# Shaping a nanobody against an RTX-related protein from Nostoc

The target is a calcium-binding, RTX toxin-related protein from Nostoc, and the sequence used here may be just one domain of it. The binder is a 116-residue nanobody (VHH).

Target sequence: MADITVTPLNNILNGTPDNDLILALNGDDVIIASAGNDIINGGDGQDTVDYSQSGDITVLPTGTVQKSGGAKDQLIRIKKIIGSANAIDTIDASGTDVQLIADLSAEQVNISNIPDFGSLNFRVVNFENVIGGNGNDPLTGNAGVNTRNGGWGDDNLDGRNGNDILMGGLGKDILTGGGGSDIFRYNTALEGDGIINDLNAS

Starting nanobody: EVQLQASGGGLVQAGGSLRLSCAASRSLSDFLISGWYRQAPGKQRELVASILWSGYTNYPDSVKGRFAISRDNAENTVYLQMNSLKPEDTAVYYCNTLDLTLRRFWGQGTQVTVSS

Predicted complex (target, then binder):
Amino acid sequence: MADITVTPLNNILNGTPDNDLILALNGDDVIIASAGNDIINGGDGQDTVDYSQSGDITVLPTGTVQKSGGAKDQLIRIKKIIGSANAIDTIDASGTDVQLIADLSAEQVNISNIPDFGSLNFRVVNFENVIGGNGNDPLTGNAGVNTRNGGWGDDNLDGRNGNDILMGGLGKDILTGGGGSDIFRYNTALEGDGIINDLNAS
Amino acid sequence: EVQLQASGGGLVQAGGSLRLSCAASRSLSDFLISGWYRQAPGKQRELVASILWSGYTNYPDSVKGRFAISRDNAENTVYLQMNSLKPEDTAVYYCNTLDLTLRRFWGQGTQVTVSS
Repeated sequence: MADITVTPLNNILNGTPDNDLILALNGDDVIIASAGNDIINGGDGQDTVDYSQSGDITVLPTGTVQKSGGAKDQLIRIKKIIGSANAIDTIDASGTDVQLIADLSAEQVNISNIPDFGSLNFRVVNFENVIGGNGNDPLTGNAGVNTRNGGWGDDNLDGRNGNDILMGGLGKDILTGGGGSDIFRYNTALEGDGIINDLNAS
Repeated sequence: EVQLQASGGGLVQAGGSLRLSCAASRSLSDFLISGWYRQAPGKQRELVASILWSGYTNYPDSVKGRFAISRDNAENTVYLQMNSLKPEDTAVYYCNTLDLTLRRFWGQGTQVTVSS
């Protein structure tokens, strides 16, 4: 385990293959993700973790990042997460009741209506998939191939460009495929009360 | 089920400090947000500090700058550092956590008494 602590200036930090504890302190820092189970605290400022070389990742609502080798990082006070353009990177809020508002084309994620807090905004770059929770989740994709699953609640899913898979889940959902060839799925009879705004847009 | 054990209360003179602890029976990574509430006699329970899974904190104006919430994931413990205490801070303090389905779990209260 390596402890990496730096000055309050804007830093670029690299982890090691070991389990790391990274404390970036003040400043707008960039932490380059590494192998191992890392705890990454950006501190004050606008801090970024860069997973562009890490393969597929999944970001959970608890700030856990599951990496393709099975290791897990814990992110603390991170405002921006960079995925890999060559991998499939997912935001997975399934099983939660928070409201997730995601627009991958604008690189924005908002977790709203957090009791005792309010809302949290952060950026995600090069992410392909968003899986919503039980809330009413407005989810908008980017131009790539994306999978969107609204979960529970009344959701508004917009695939934008790309060949997308849109699953409203339970509730009255509005599904917009956008450009490309899109698949609109209903997994159970309970999911069938939605609206598909454009079928077969190309 | 989650068990929360709060401790650290007591009697302190105005201007003094106390540190409250709340030990959880499960990993703090299982919770969306943890916090401290207080309830003075005849008043409603009110939030005094919260800490998100991401480490961001929230405070009402009445304690901002005087109270600091923190957590230690290795010990599964949430702390409240209370500085510059005033008699109006006298209350029973309760820790609580909220899981990802917004289910709230409460600890037993710990009494804080601030004498003038």

The target site combines strand residues, including Q74 and L120, with loops around P61, R77–K79, G95–V98 and I114–F117. Numbering runs sequentially along each chain and follows no antibody scheme. All structures and binding effects described here are computed predictions, not measurements.

In the starting design, the nanobody's CDR2 lies against target P61, R77 and F117, while CDR3 meets T96, D97 and P115. Target D116 is surrounded by binder residues: it hydrogen-bonds with Y37, forms a salt bridge with R104 and touches I33 and L47, and its backbone bonds to S50 and N58.

Each variant is built on and compared with the best design so far, which I call the template. Replacements are always in the nanobody.

## 1. L52R

The nanobody with L52R is predicted to be a far weaker binder than the template. L52, in CDR2, rests on a hydrophobic patch formed by target I114, F117 and L120. The arginine variant has no reliable modelled pose, so its contacts are unknown. A likely problem is the cost of burying a charge among nonpolar side chains.

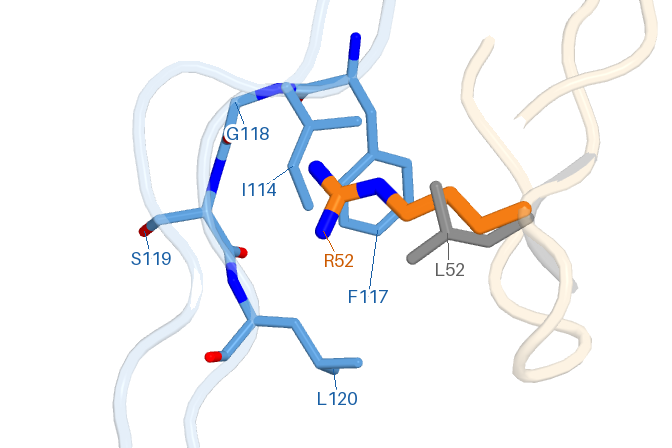
L52R overlaid on the template's pose near target I114, F117 and L120, with the old side chain gray, the new one orange and target residues blue. These views use one predicted model apiece and draw its polar contacts as dashes; the text goes by what most predictions agree on, which may be fewer bonds.

## 2. Y56V

With Y56V in place, predicted binding is far weaker than for the template. The CDR2 tyrosine lies against target R77, K79, F117 and L120, where a ring can cover both hydrophobic residues and the aliphatic stems of the basic ones. The variant cannot be placed with confidence, but valine is probably too short to span that surface.

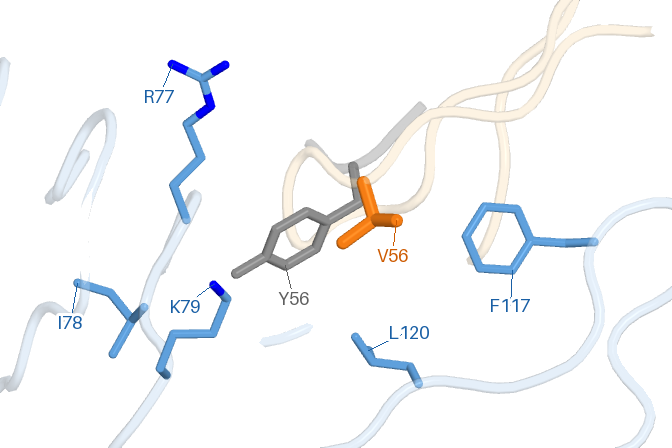
Y56V with target R77, K79, F117 and L120.

## 3. S50A and L102I

Together, S50A and L102I leave predicted affinity about where it was. At the base of CDR2, alanine loses the serine's hydrogen bond to the backbone of target D116 and only grazes that residue. In CDR3, isoleucine meets target D97 and P115 just as leucine does. The serine's bond appears dispensable, at least in this pairing.

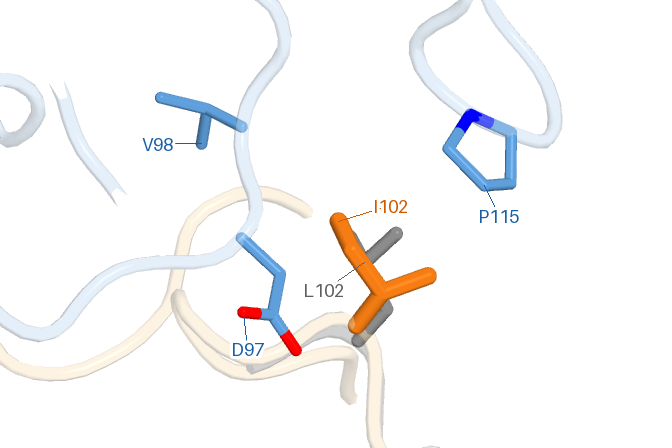
L102I with target D97, V98 and P115.

## 4. G55A and L102Y

The variant carrying G55A and L102Y is expected to bind comparably to the template. A55, in CDR2, keeps the glycine's backbone hydrogen bond to target R77 and adds some packing against it. Y102 retains target D97 and P115 and also reaches V98. The extra contact brings no clear gain, so the template stays.

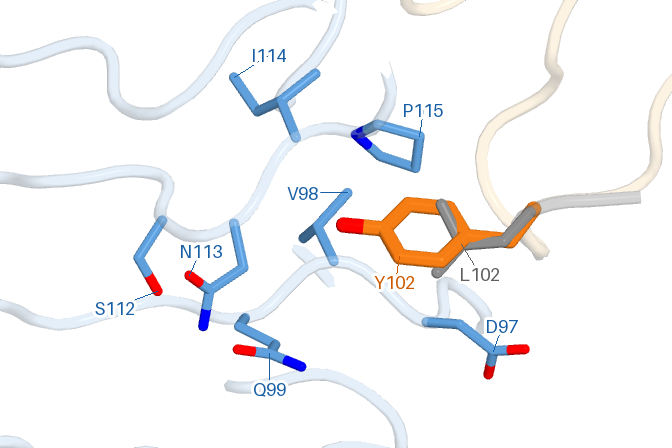
L102Y with target D97, V98 and P115.

## 5. G55I

With G55I in place, modelled binding is weaker than for the template. The glycine bonds to target R77 through its backbone, whereas the isoleucine variant has no dependable pose to inspect. Since alanine is tolerated in variant 4, my inference is that a bulky, beta-branched side chain crowds this spot or strains the loop.

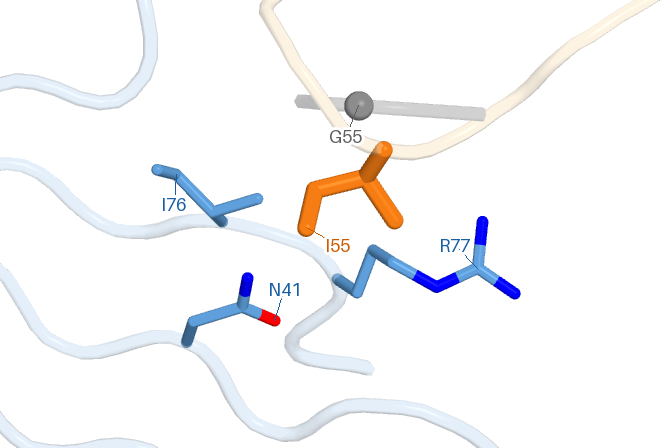
G55I overlaid on the template's pose near target I76 and R77.

## 6. L32F and T101I

The L32F and T101I replacements greatly increase predicted affinity. In CDR1, phenylalanine keeps the leucine's contacts with target V98 and I114 and extends to P61. In CDR3, threonine only brushes target G95 and D97, while isoleucine settles against T96 and D97. Elsewhere, binder Y56 gains a hydrogen bond to the backbone of target I78, and G55 loses its bond to R77.

Both replacements plausibly bury more nonpolar surface, though their contributions cannot be separated. This variant becomes the template.

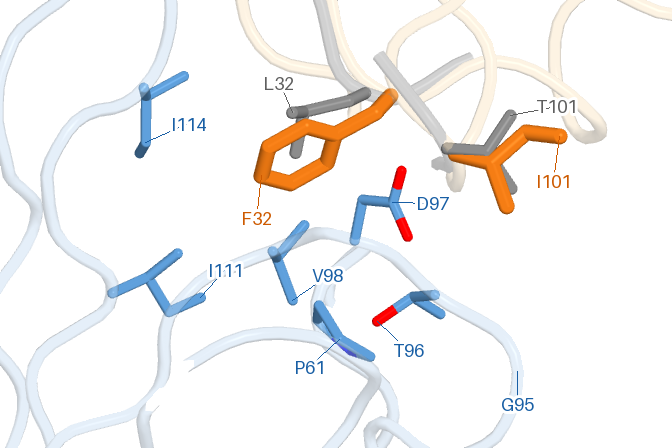
L32F and T101I with target P61, T96, D97, V98 and I114.

## 7. L52W and S54M

The nanobody with L52W and S54M is predicted to bind far more weakly than the new template. W52 keeps target I114 and F117 and spreads onto G118, S119 and L120. M54 preserves the serine's backbone pairing with target R77 and adds T62, G63, L120 and F122.

Binder F32 and I33 also pick up hydrophobic contacts, but I33 and S50 both lose target D116. The added bulk in CDR2 may push the interface out of register, and either replacement could be responsible. More contacts do not necessarily mean a better fit.

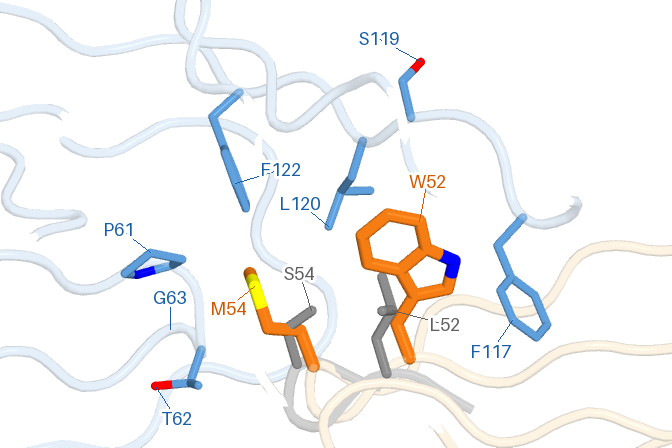
L52W and S54M with target T62, G63, F117, L120 and F122.

## 8. L98T and L102S

With L98T and L102S in place, computed binding is far weaker than for the template. Both CDR3 leucines pack against target P115. T98 has no persistent target contact, and S102 trades its packing on D97 and P115 for a hydrogen bond to D97. Binder I33 and S50 also lose packing on target D116, and I101 on T96. An exposed hydrogen bond is probably poor compensation for uncovering the proline.

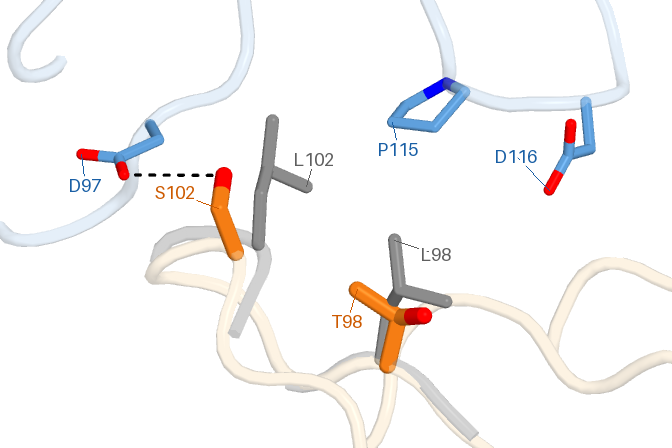
L98T and L102S with target D97, P115 and D116.

## 9. Y56N and I101V

Combining Y56N with I101V sharply decreases predicted affinity. Asparagine keeps only target F117, giving up the tyrosine's contacts with R77, K79 and L120 and its bond to I78. V101 merely skims target G95–D97, and binder W53 loses a hydrogen bond that it makes to target Q74 in the template. Both smaller side chains may contribute, although variant 2 suggests that losing the ring could be enough.

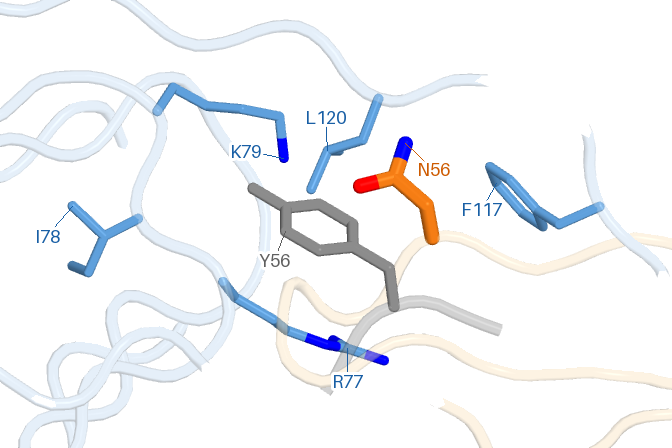
Y56N with target R77, I78, K79, F117 and L120.

## 10. N58T

The N58T variant is expected to be a much weaker binder than the template. N58, in CDR2, hydrogen-bonds to the backbone of target D116 and leans on F117. No trustworthy pose emerges with threonine. It is also polar, but its shorter, branched side chain may be unable to reproduce the amide's geometry.

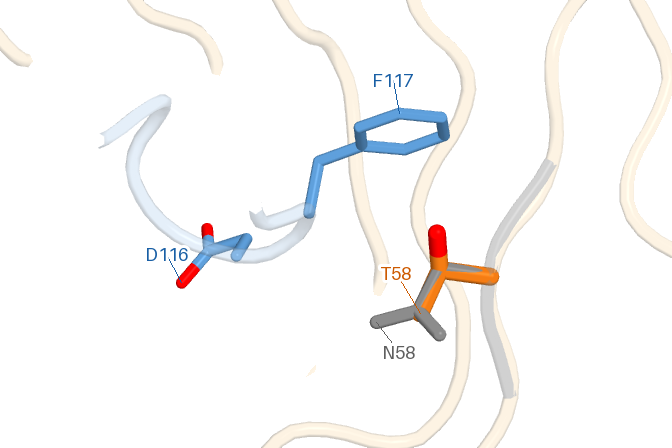
N58T overlaid on the template's pose near target D116 and F117.

## 11. L52V

With L52V in place, predicted binding is weaker than for the template. Leucine here contacts target I114 and F117, while valine contacts F117 and L120. Binder G55 regains its bond to target R77, but W53 loses its bond to Q74 and Y56 its bond to I78. Valine suits the patch chemically, yet seems too short to reach I114 and keep CDR2 seated as before.

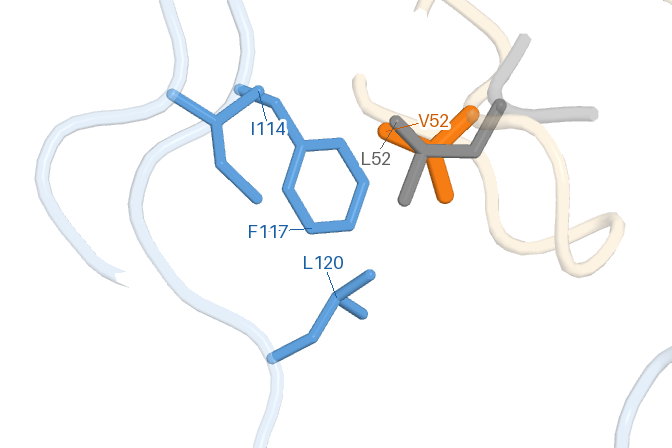
L52V with target I114, F117 and L120.

## 12. L98V and L102K

The L98V and L102K pair makes little difference to predicted affinity, so the template stays. V98 in the binder still touches target P115. K102 keeps target D97 and P115 and adds a hydrogen bond to the backbone of N113. Set beside variant 8, this suggests that covering the proline is what matters, and that lysine's long aliphatic stem can do it.

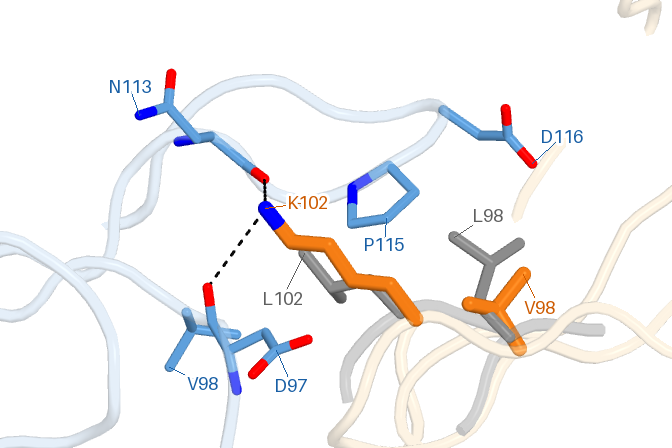
Binder L98V and L102K with target D97, N113 and P115.

## 13. Y56W

The nanobody with Y56W is predicted to bind more strongly than the template. Tryptophan meets the same target residues, R77, K79, F117 and L120, while losing the tyrosine's hydrogen bond to the I78 backbone. The contacts alone do not explain the gain, but the broader indole may cover this surface more fully and interact well with the nearby positive charges. Y56W joins L32F and T101I in the template.

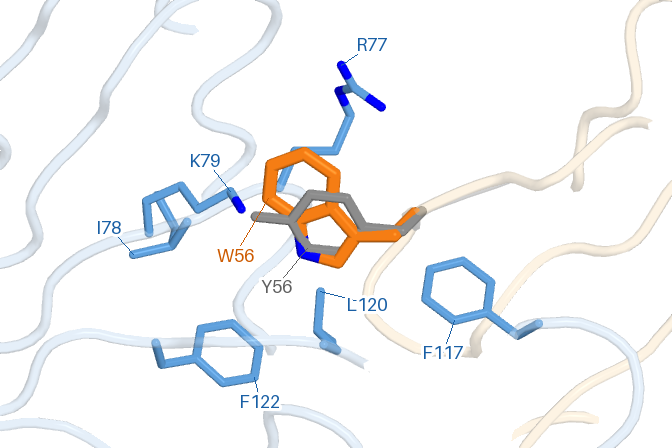
Y56W with target R77, I78, K79, F117 and L120.

## 14. S50N and R104L

With S50N and R104L in place, modelled binding is far weaker than for the template. Both original residues engage target D116, S50 through a backbone hydrogen bond and R104, in CDR3, through a salt bridge. The variant's pose is too uncertain to read. Leucine cannot balance the aspartate's charge, which makes it the natural suspect, but asparagine could also crowd the serine's space.

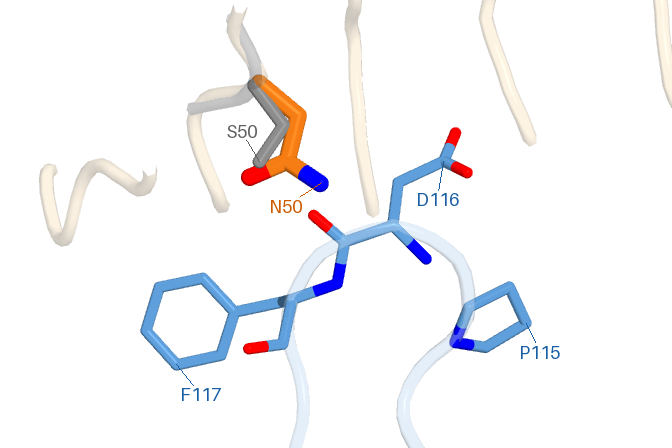
S50N overlaid on the template's pose near target P115, D116 and F117.

## 15. F32I and S54P

Introducing F32I and S54P lowers predicted affinity. I32 touches target P61 and T62 but no longer reaches V98 or I114. P54 keeps the backbone pairing with target R77 and adds contact with T62, which binder L100 loses. Leaving the V98 and I114 patch is a plausible cause, though proline may also constrain CDR2 unfavorably.

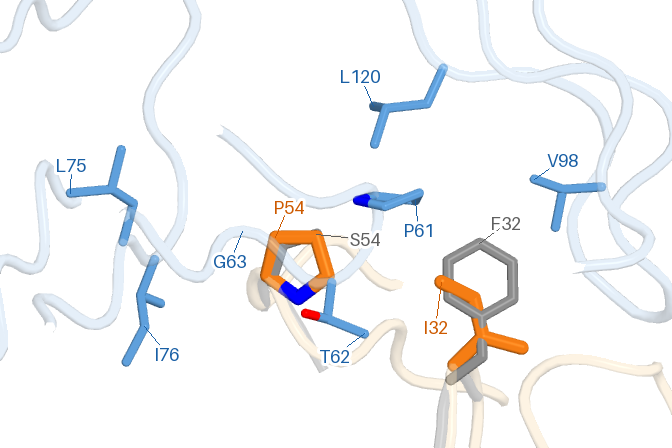
F32I and S54P with target P61, T62 and V98.

## 16. W56L

The W56L variant is predicted to be a far weaker binder than the template. Leucine retains target K79, F117 and L120 but loses R77. Binder W53 also shifts away from target Q74, toward P61 and G63. Taken with the other replacements at position 56, this suggests that hydrophobicity is not enough and that the site prefers a broad aromatic face.

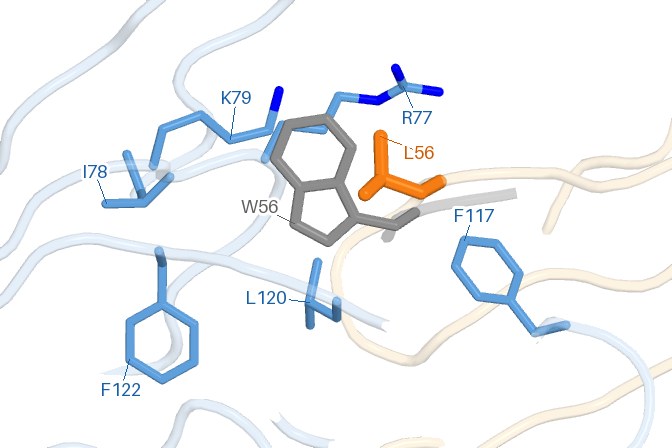
W56L with target R77, K79, F117 and L120.

## What this target wants from a binder

The best design overall is variant 13, which carries L32F, Y56W and T101I. It has a confidently modelled interface and is predicted to bind far better than the starting nanobody.

Final nanobody: EVQLQASGGGLVQAGGSLRLSCAASRSLSDFFISGWYRQAPGKQRELVASILWSGWTNYPDSVKGRFAISRDNAENTVYLQMNSLKPEDTAVYYCNTLDLILRRFWGQGTQVTVSS

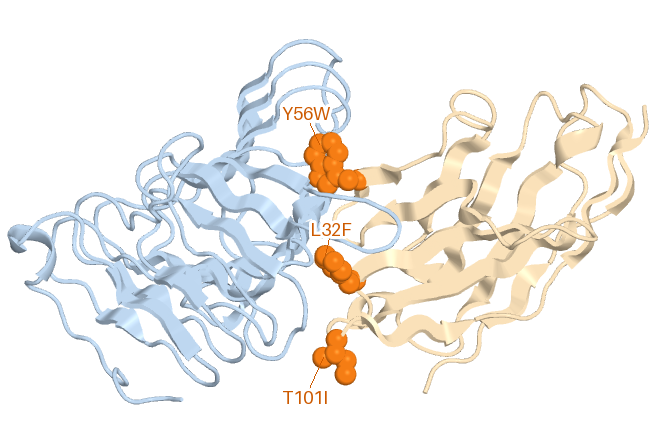
The final complex, with the target pale blue, the nanobody pale orange and the side chains that differ from the start as orange spheres.

In CDR2, the predictions favor a large aromatic at position 56, ideally tryptophan, across target R77, K79, F117 and L120. They favor leucine at 52 on the hydrophobic patch, glycine or possibly alanine at 55, and asparagine at 58 against the target's D116 backbone. Keeping binder R104 paired with D116 looks prudent, although it is never replaced alone.

F32 and I101 are favored as a pair, covering target P61, V98 and I114 on one side and T96 and D97 on the other. Binder positions 98 and 102 appear more forgiving, provided they offer enough nonpolar surface to cover target P115.

The predictions argue against arginine or valine at 52, a non-aromatic residue at 56, isoleucine at 55, threonine at 58, small polar residues at both 98 and 102, and added bulk that disturbs the contacts around target D116.